# Substitutions in a minibinder against a *Pseudoalteromonas* DUF4019 domain-containing protein

Target sequence: MRKMLLLITFLRCFCANAEELEVIHRAKSWLTLIDNGQYQQSWQQADSLFKQAMPQSNWSKALKQVRVPLGKVILRKNLSLMNYDSLPGTPDGEYVIIQFQSQFMNKEQAIETISLSKSSGQWQPIGYFIN

Starting binder sequence: QSIKEIKEEIMEMLRSKDYDPEKLSELFEKLYRKLKEEGIPAADIIEDEGERFLKQLESGSKDVGLAAFLFMQMLELVLNQ

Structure prediction before any mutation:
């Protein structure tokens, strides 16, 4: 009985860590599209609600204005990950906000903030900004 | 009132999920006017998205909160440089 309870607890912890690694990898993969100037592809992979409210042309234009002057990314280190049941203005669901501490050729220190939603059953971006 | 203060007021309203649609519209109109007055370089992107958002608000769309959130994300992206 006690050994079975410990095994169940261990499996639940393992699954939680795998979920966090999955969403971090998803965020980094998506940011790589942006790093490479593939703004249309970054839009296509975003949450359906994001795509309904955010025209691809405006998304691409904003990213070009913000990211091209920064130059190439030099490093990106996961700084934080927070889980939420909702974001401001969004319906209830499963959300994650990830922050990266990043360095670009023309900006020595930046904080990238990515919001993701699991409403489709897969983690999909629903927001991004950089300070 | 500064752009930062207007943005914080909008976000607080959205976080509470308790908002007056007329007050939200007034805040966005105030924000839009302030951005134009200060000659913000991304004004054309903000103008296009602002017009789309105001139309959603006038229509009584169920998604107005989400649209407001996404517009604020766009502002953070283009203004915090």
């Amino acid at each position: 009985m006690r050994k079975m309870l410990l095994l169940i607890t261990f499996l639940r912890c393992f699954c939680a860590n795998a979920e966090e690694l999955e969403v971090i990898h998803r965020a980094k993969s998506w940011l790589t599209l942006i790093d490479n100037g593939q703004y249309q592809q970054s839009w296509q992979q975003a949450d359906s609600l994001f795509k309904q409210a955010m025209p691809q042309s405006n998304w691409s234009k904003a990213l070009k204005q913000v990211r091209v002057p920064l130059g190439k990314v030099i490093l990106r280190k996961n700084l934080s990950l927070m889980n939420y049941d909702s974001l401001p203005g969004t319906p209830d669901g499963e959300y994650v906000i990830i922050q990266f501490q990043s360095q670009f050729m023309n900006k020595e220190q930046a904080i990238e903030t990515i919001s993701l939603s699991k409403s489709s059953g897969q983690w999909q971006p629903i927001g991004y900004f950089i300070n | 009132q500064s752009i930062k203060e207007i943005k914080e007021e909008i976000m607080e309203m959205l976080r509470s999920k308790d908002y007056d649609p007329e007050k939200l519209s007034e805040l966005f109109e105030k924000l839009y006017r302030k951005l134009k007055e200060e000659g913000i370089p991304a004004a054309d992107i903000i103008e296009d998205e602002g017009e789309r958002f105001l139309k959603q608000l006038e229509s009584g769309s169920k998604d107005v909160g989400l649209a407001a959130f996404l517009f604020m994300q766009m502002l953070e992206l283009v203004l915090n440089q």

The target site comprises a helical surface from Leu49 to Val66, strand residues including Ile126 to Asn131, and a loop from Leu87 to Thr90. Helix 4 of the 81-residue binder lies across all three, while helix 3 meets the helical surface and helix 1 reaches the loop.

All structures and binding changes described here are computed predictions, not experimental observations. Each variant is compared with the parent sequence, the best design at that point. Residues belong to the binder unless marked as the target's.

## Lys17 to Glu

The predicted consequence of Lys17 to Glu is strengthened binding. In this loop, lysine grazes target Ser86 and Asp92, and glutamate only brushes target Gly89, so direct contacts do not explain the gain. Elsewhere, Met11 and Leu14 release the target loop, while the Ala42 backbone, Asp48 and Gln73 gain hydrogen bonds to target Gln65, Asn58 and the Tyr128 backbone, respectively. The binder may therefore sit differently on the site. Glu17 is carried forward.

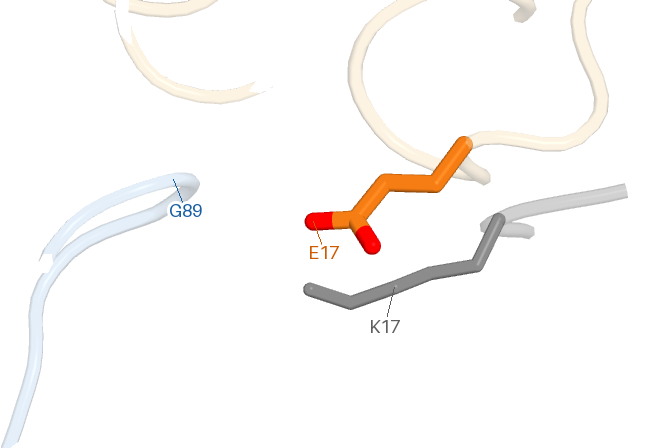
Lys17 to Glu beside target Gly89, with the old side chain gray, the new one orange and the target blue. Throughout, dashed lines are the polar contacts of just the one model drawn; the discussion ignores those that don't recur across predictions.

## Gly65 to Arg, Leu70 to Phe, Leu77 to Lys and Gln81 to Asn

What this variant does to predicted binding is reduce it sharply, leaving no reliable model of the complex. In the parent sequence, Gly65 skims the target loop, Leu70 rests on target Phe50 and Ala53, and Leu77 and Gln81 both meet target Val66. A charge in place of the nonpolar Leu77 is a plausible cause, although no substitution is isolated.

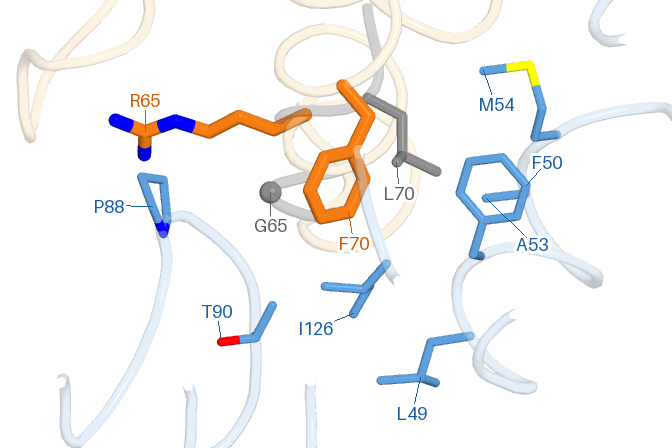
Leu70 to Phe and Gly65 to Arg, overlaid on the parent pose near target Phe50, Ala53 and Pro88.

## Glu49 to Asp

With Glu49 to Asp, predicted affinity is greatly diminished. Glu49, in helix 3, lies against target Asn58 and hydrogen-bonds to it, whereas the variant cannot be placed with confidence. Aspartate keeps the charge but is one methylene shorter, which suggests that reach matters here.

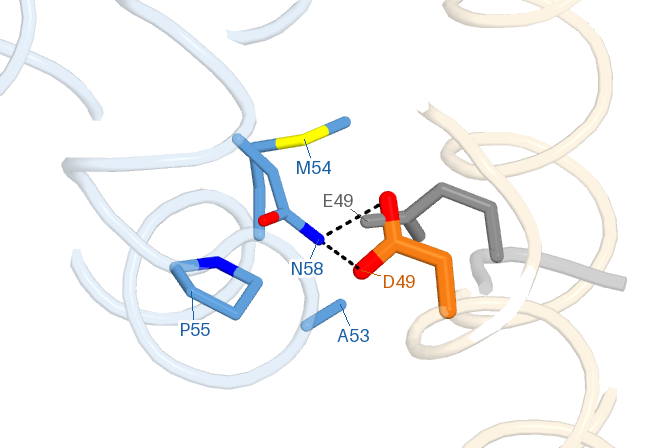
Glu49 to Asp near target Met54, Pro55 and Asn58.

## Ile45 to Val, Asp48 to Gly, Glu49 to Asp and Glu76 to Ala

These substitutions seem to hurt modelled binding severely, and no dependable pose emerges. Each shortens an interface side chain: Ile45 covers target Asn58, Lys61 and Ala62, Asp48 and Glu49 hydrogen-bond to target Asn58, and Glu76 leans on target Phe129. Asp49 is already damaging alone, so the cost of the others is unknown.

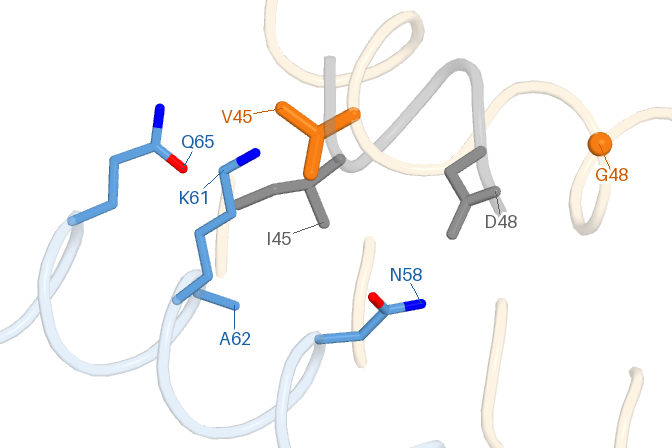
Ile45 to Val and Asp48 to Gly near target Asn58, Lys61 and Ala62.

## Pro41 to Tyr, Gly65 to Tyr, Val78 to Ile and Asn80 to Tyr

The computed effect of this set on binding is strongly unfavorable. In the parent sequence, the Pro41 backbone hydrogen-bonds to target Gln65, Val78 touches target Ala62, and Gly65 and Asn80 make only glancing contact. The larger replacements may crowd the interface, but the variant's pose is too uncertain to tell.

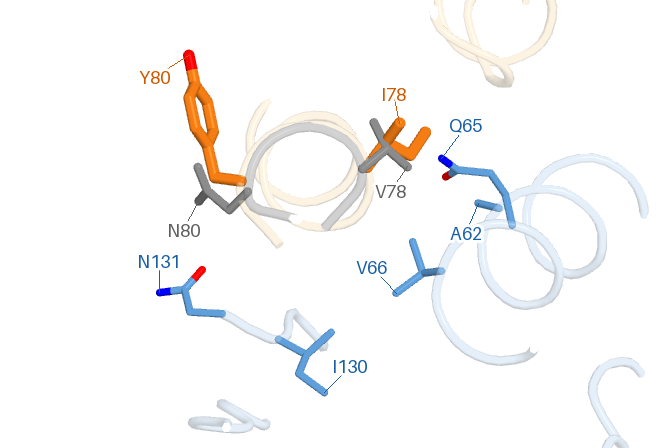
Asn80 to Tyr and Val78 to Ile near target Ala62, Ile130 and Asn131.

## Ala42 to Ile, Asp48 to Leu, Glu76 to Trp and Leu77 to Glu

The expected consequence of this combination is much weaker binding, without a trustworthy pose. Leucine cannot reproduce the Asp48 hydrogen bond to target Asn58, and Glu77 puts a charge where leucine meets target Val66, Tyr128 and Phe129. Either could contribute, as could the added bulk at positions 42 and 76.

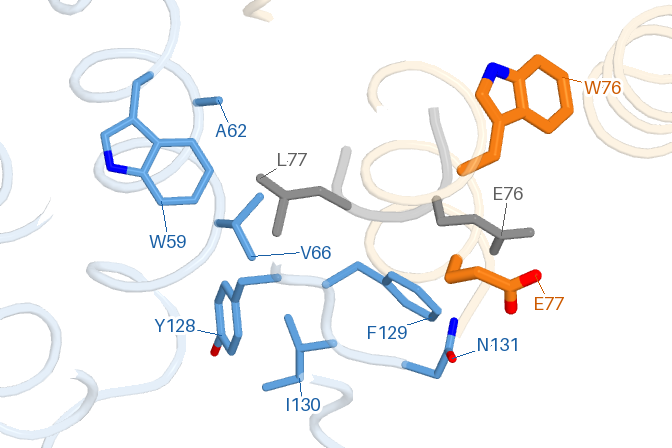
Leu77 to Glu and Glu76 to Trp, overlaid on the parent pose near target Val66, Tyr128 and Phe129.

## Gln73 to Tyr

Relative to the parent sequence, Gln73 to Tyr greatly reduces predicted binding. From helix 4, glutamine lies over target Gly127 and Phe129 and hydrogen-bonds to the target Tyr128 backbone. Tyrosine covers the same strand but bonds to target Ser115 instead. Its broader packing and new polar partner apparently cannot replace an amide paired with the strand backbone.

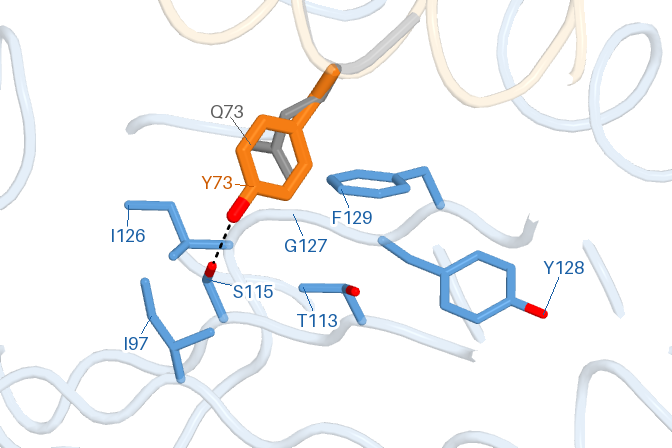
Gln73 to Tyr near target Ser115, Gly127, Tyr128 and Phe129.

## Glu17 to His

Under Glu17 to His, modelled affinity is diminished. Histidine settles against target Gly89, which glutamate only brushes, and Met11 and Leu14 regain the target loop. Meanwhile, Ala42 loses its hydrogen bond to target Gln65, and Ile45 and Asp48 lose their interactions with target Asn58. This partial return to the starting arrangement suggests that contacts with the target's helical surface outweigh those made by helix 1.

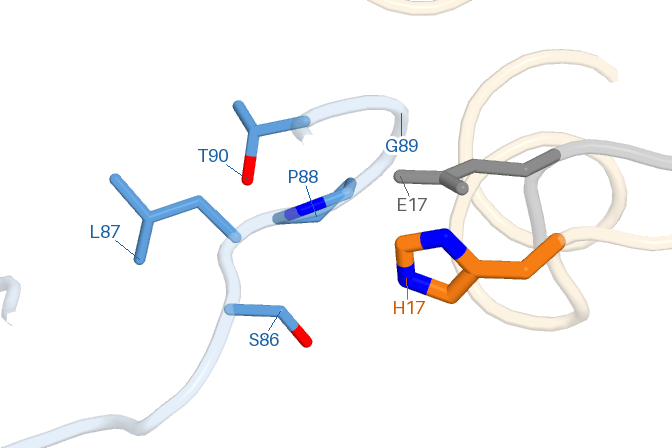
Glu17 to His near target Pro88 and Gly89, with the parent binder overlaid on the new pose.

## Leu77 to Gln

The Leu77 to Gln substitution seems to hurt badly, with predicted binding far below that of the parent sequence. Leucine, late in helix 4, fits against target Val66, Tyr128 and Phe129, while the variant has no well-defined placement. Glutamine is similar in size but polar, so this patch probably requires a hydrophobic partner, consistent with the earlier variants containing Lys77 or Glu77.

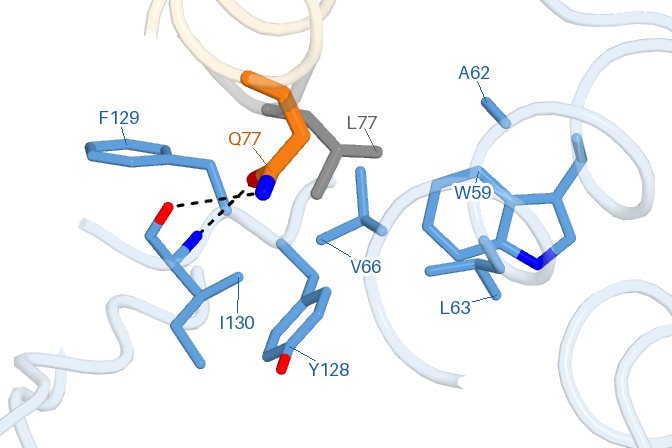
Leu77 to Gln near target Val66, Tyr128 and Phe129.

## Gln73 to Val

The predicted effect of Gln73 to Val on binding is highly unfavorable. Valine touches target Gly127 and Tyr128, and Leu77 gains contact with target Trp59 and Ala62. However, position 73 loses both target Phe129 and the hydrogen bond to the target Tyr128 backbone. As with tyrosine, new packing appears not to compensate for that bond.

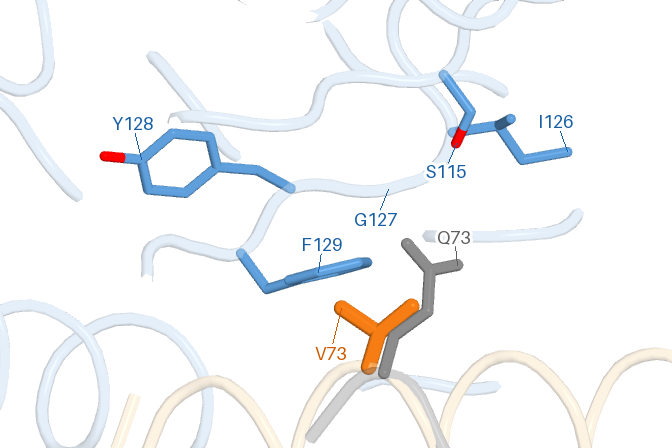
Gln73 to Val near target Gly127, Tyr128 and Phe129.

## Ser25 to Thr, Phe28 to Ile, Leu35 to Ala and Glu76 to Gln

The computed consequence of these substitutions is markedly weakened binding, with an unresolved binding mode. Positions 25, 28 and 35 lie in helix 2 and have no persistent target contact, so shrinking Phe28 and Leu35 may disturb the binder's own fold. An effect of Gln76, where glutamate meets target Phe129, cannot be excluded.

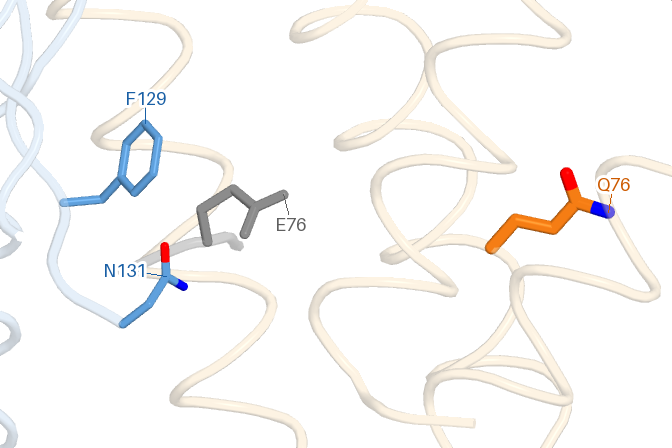
Glu76 to Gln, overlaid on the parent pose near target Phe129 and Asn131.

## Ala67 to Phe

What Ala67 to Phe does to predicted binding is improve it. Alanine at this helix 4 position makes no lasting target contact, whereas the phenyl ring reaches target Ala53. Glu49 also gains packing against target Met54, and Asp63 a hydrogen bond to target Gln52. The ring plausibly extends the nonpolar interface. Phe67 joins Glu17 in the parent sequence.

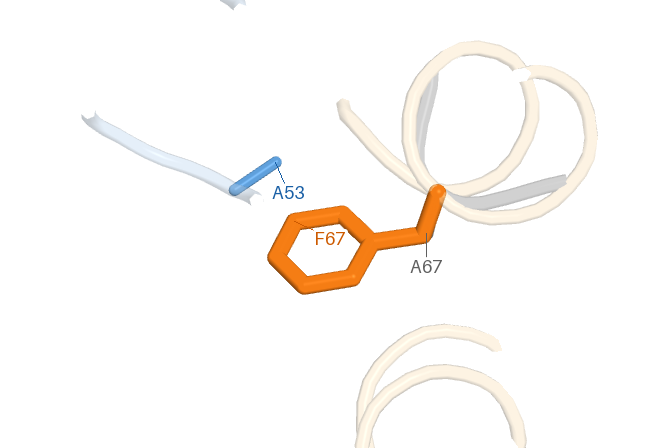
Ala67 to Phe beside target Ala53.

## Leu66 to Met, Phe67 to Gln, Glu76 to Asp and Val78 to Asp

For this variant, expected affinity falls far below that of the parent sequence, and no credible complex results. All four positions are in helix 4, where Leu66 meets target Leu49 and Ala53, and Phe67, Glu76 and Val78 meet target Ala53, Phe129 and Ala62, respectively. Polar residues at 67 and 78 probably suit the target's alanines poorly, though their effects are not separated.

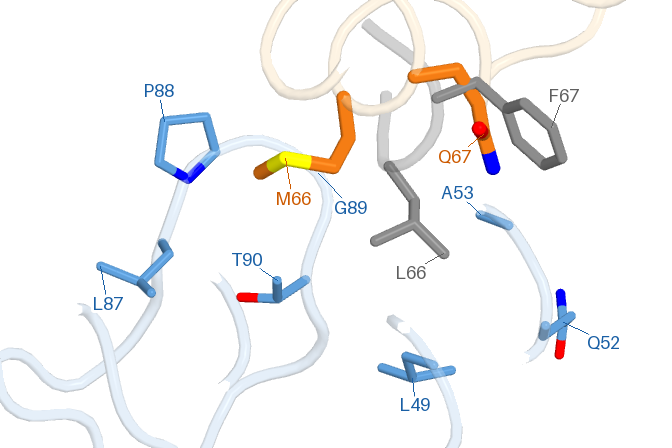
Leu66 to Met and Phe67 to Gln, overlaid on the parent pose near target Leu49 and Ala53.

## Arg15 to Glu, Ala42 to Gly, Glu49 to Gln and Leu66 to Ile

Together, these substitutions seem to help predicted binding. Gln49 keeps glutamate's length, its packing against target Met54 and its hydrogen bond to target Asn58. Its amide can also act as a donor, and it adds a bond to the target Ala53 backbone. Ile66 retains target Leu49 and Ala53 and gains a backbone-to-backbone hydrogen bond with target Gly89. Gly42 preserves the backbone bond to target Gln65, and Glu15 grazes target Pro88.

Elsewhere, Glu17 engages target Pro88 and Gly89, and Pro41 settles against target Gln65, while Arg52, Phe69 and Val78 lose interactions with target Ala53, Pro88 and Ala62, respectively. No single substitution can be credited, and all four are carried forward.

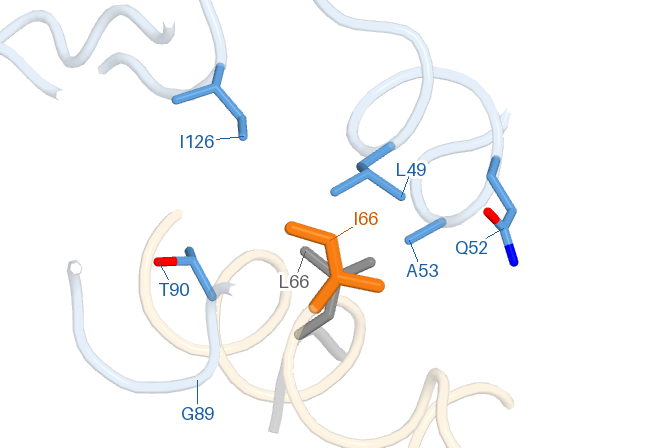
Leu66 to Ile near target Leu49, Ala53 and Gly89.

## Gln49 to Arg

The modelled effect of Gln49 to Arg on binding is essentially null. Arginine keeps the hydrogen bonds to target Asn58 and the target Ala53 backbone, while its packing shifts from target Met54 to Pro55 and Asn58. Arg52 leaves target Pro55, and Asp44 gains a salt bridge to target Lys61. Given the aspartate result, length and hydrogen bonding appear more important than charge. Gln49 stays.

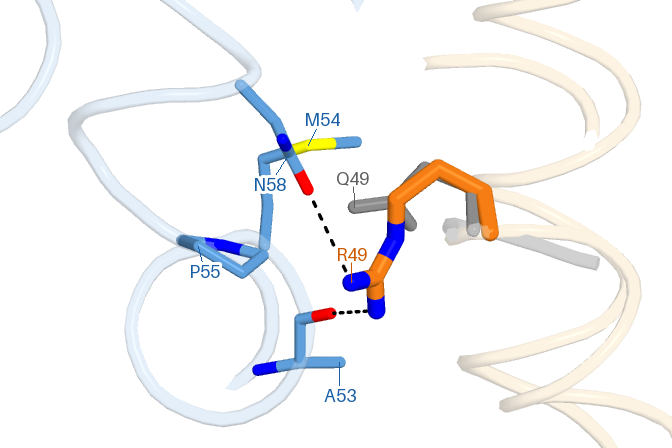
Gln49 to Arg near target Ala53, Pro55 and Asn58.

## Ile6 to Leu, Phe69 to Tyr, Leu70 to Ile and Asn80 to Pro

The predicted consequence of this set is preserved binding. Tyr69 keeps target Leu87, Thr90 and Ile126 and adds a hydrogen bond to target Ser115, while Ile70 keeps target Phe50, Ala53 and Met54. Position 6 remains outside the interface. Pro80 gives up target Asn131, which Gln81 picks up while leaving target Val66. Gains and losses may cancel, and the set is not adopted.

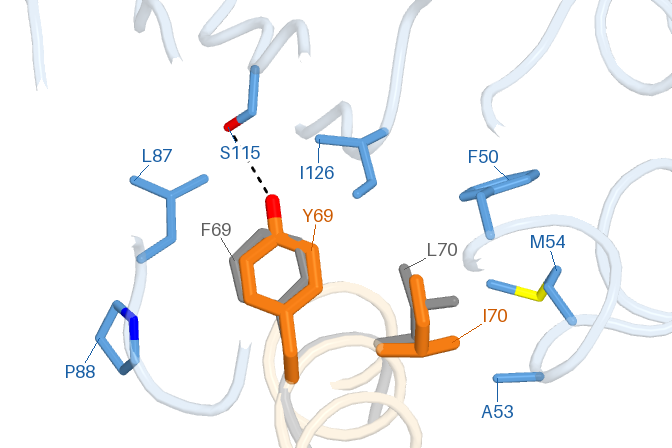
Phe69 to Tyr and Leu70 to Ile near target Phe50, Leu87, Ser115 and Ile126.

## Gln73 to Phe

Relative to the parent sequence, Gln73 to Phe reduces computed binding. The ring covers target Gly127, Tyr128 and Phe129 but cannot hydrogen-bond to their backbone. The loss is milder than those for tyrosine and valine, which arise from an earlier parent sequence, yet it supports the same inference about the glutamine amide.

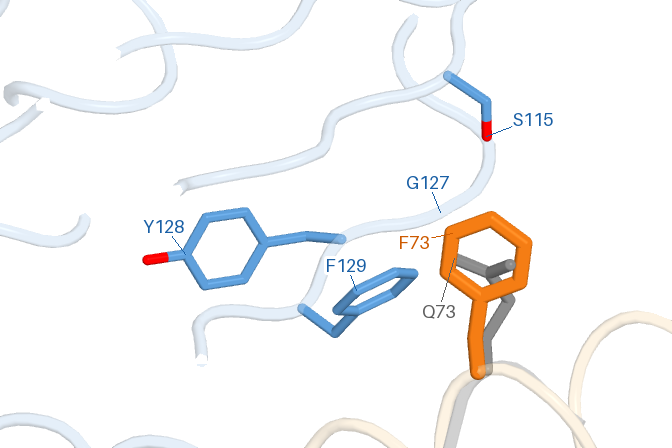
Gln73 to Phe near target Gly127, Tyr128 and Phe129.

## Glu17 to Gln

With Glu17 to Gln, predicted affinity is retained. Glutamate rests on target Pro88 and hydrogen-bonds to the target Gly89 backbone, whereas glutamine only skims both. Neither those contacts nor the negative charge appears essential. The parent sequence keeps Glu17.

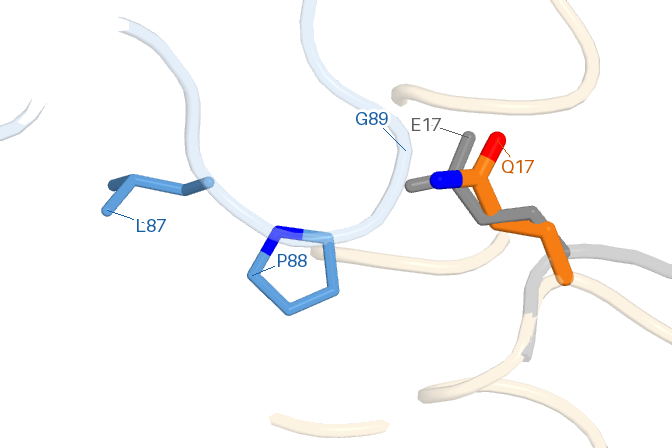
Glu17 to Gln near target Leu87, Pro88 and Gly89.

## Glu17 to Met

The Glu17 to Met substitution seems to do almost nothing to modelled binding, and is not adopted. Methionine gives up glutamate's loop contacts apart from a light touch on target Gly89. The earlier gain at this position may thus reflect the removal of lysine more than any bond made by glutamate, although histidine shows that not every replacement serves equally.

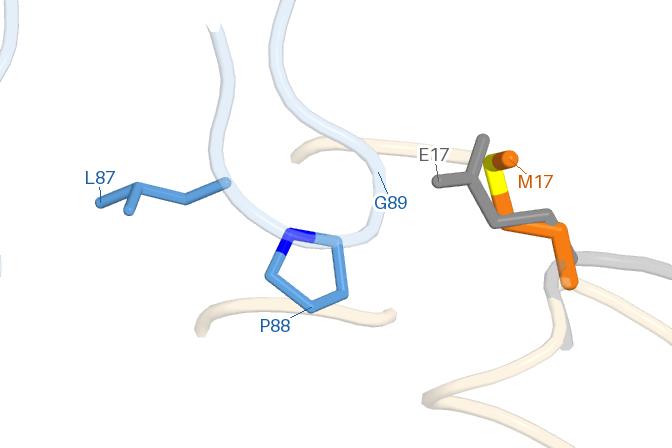
Glu17 to Met near target Leu87, Pro88 and Gly89.

## Final design and target preferences

The best design combines Arg15 to Glu, Lys17 to Glu, Ala42 to Gly, Glu49 to Gln, Leu66 to Ile and Ala67 to Phe. Its interface is confidently modelled, and it is predicted to bind far better than the starting binder.

Final binder sequence: QSIKEIKEEIMEMLESEDYDPEKLSELFEKLYRKLKEEGIPGADIIEDQGERFLKQLESGSKDVGIFAFLFMQMLELVLNQ

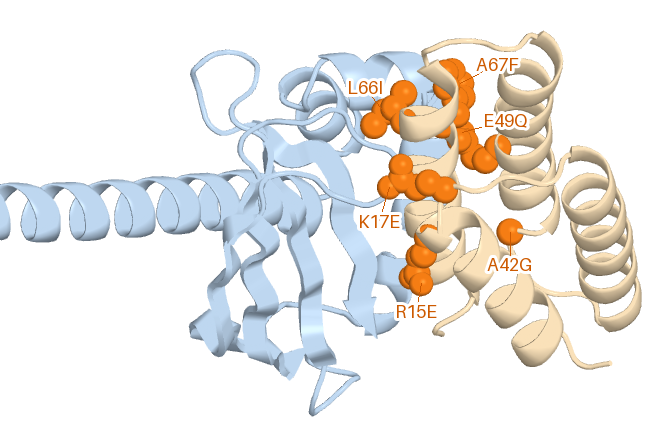
The final complex, with the target pale blue, the binder pale orange and side chains that differ from the start as orange spheres.

The predictions favor a hydrophobic face on helix 4: leucine at 77 against target Val66, Tyr128 and Phe129, phenylalanine at 67 over target Ala53, aliphatic residues at 66 and 70, and an aromatic ring at 69. They also favor polar side chains that reach the target backbone, namely glutamine at 73 for target Tyr128, and glutamine or arginine at 49 for target Ala53, with a further bond to target Asn58. Position 17 accepts glutamate, glutamine or methionine. The predictions disfavor polar or charged residues at 77, aromatic residues or valine at 73, the short aspartate at 49, and lysine or histidine at 17.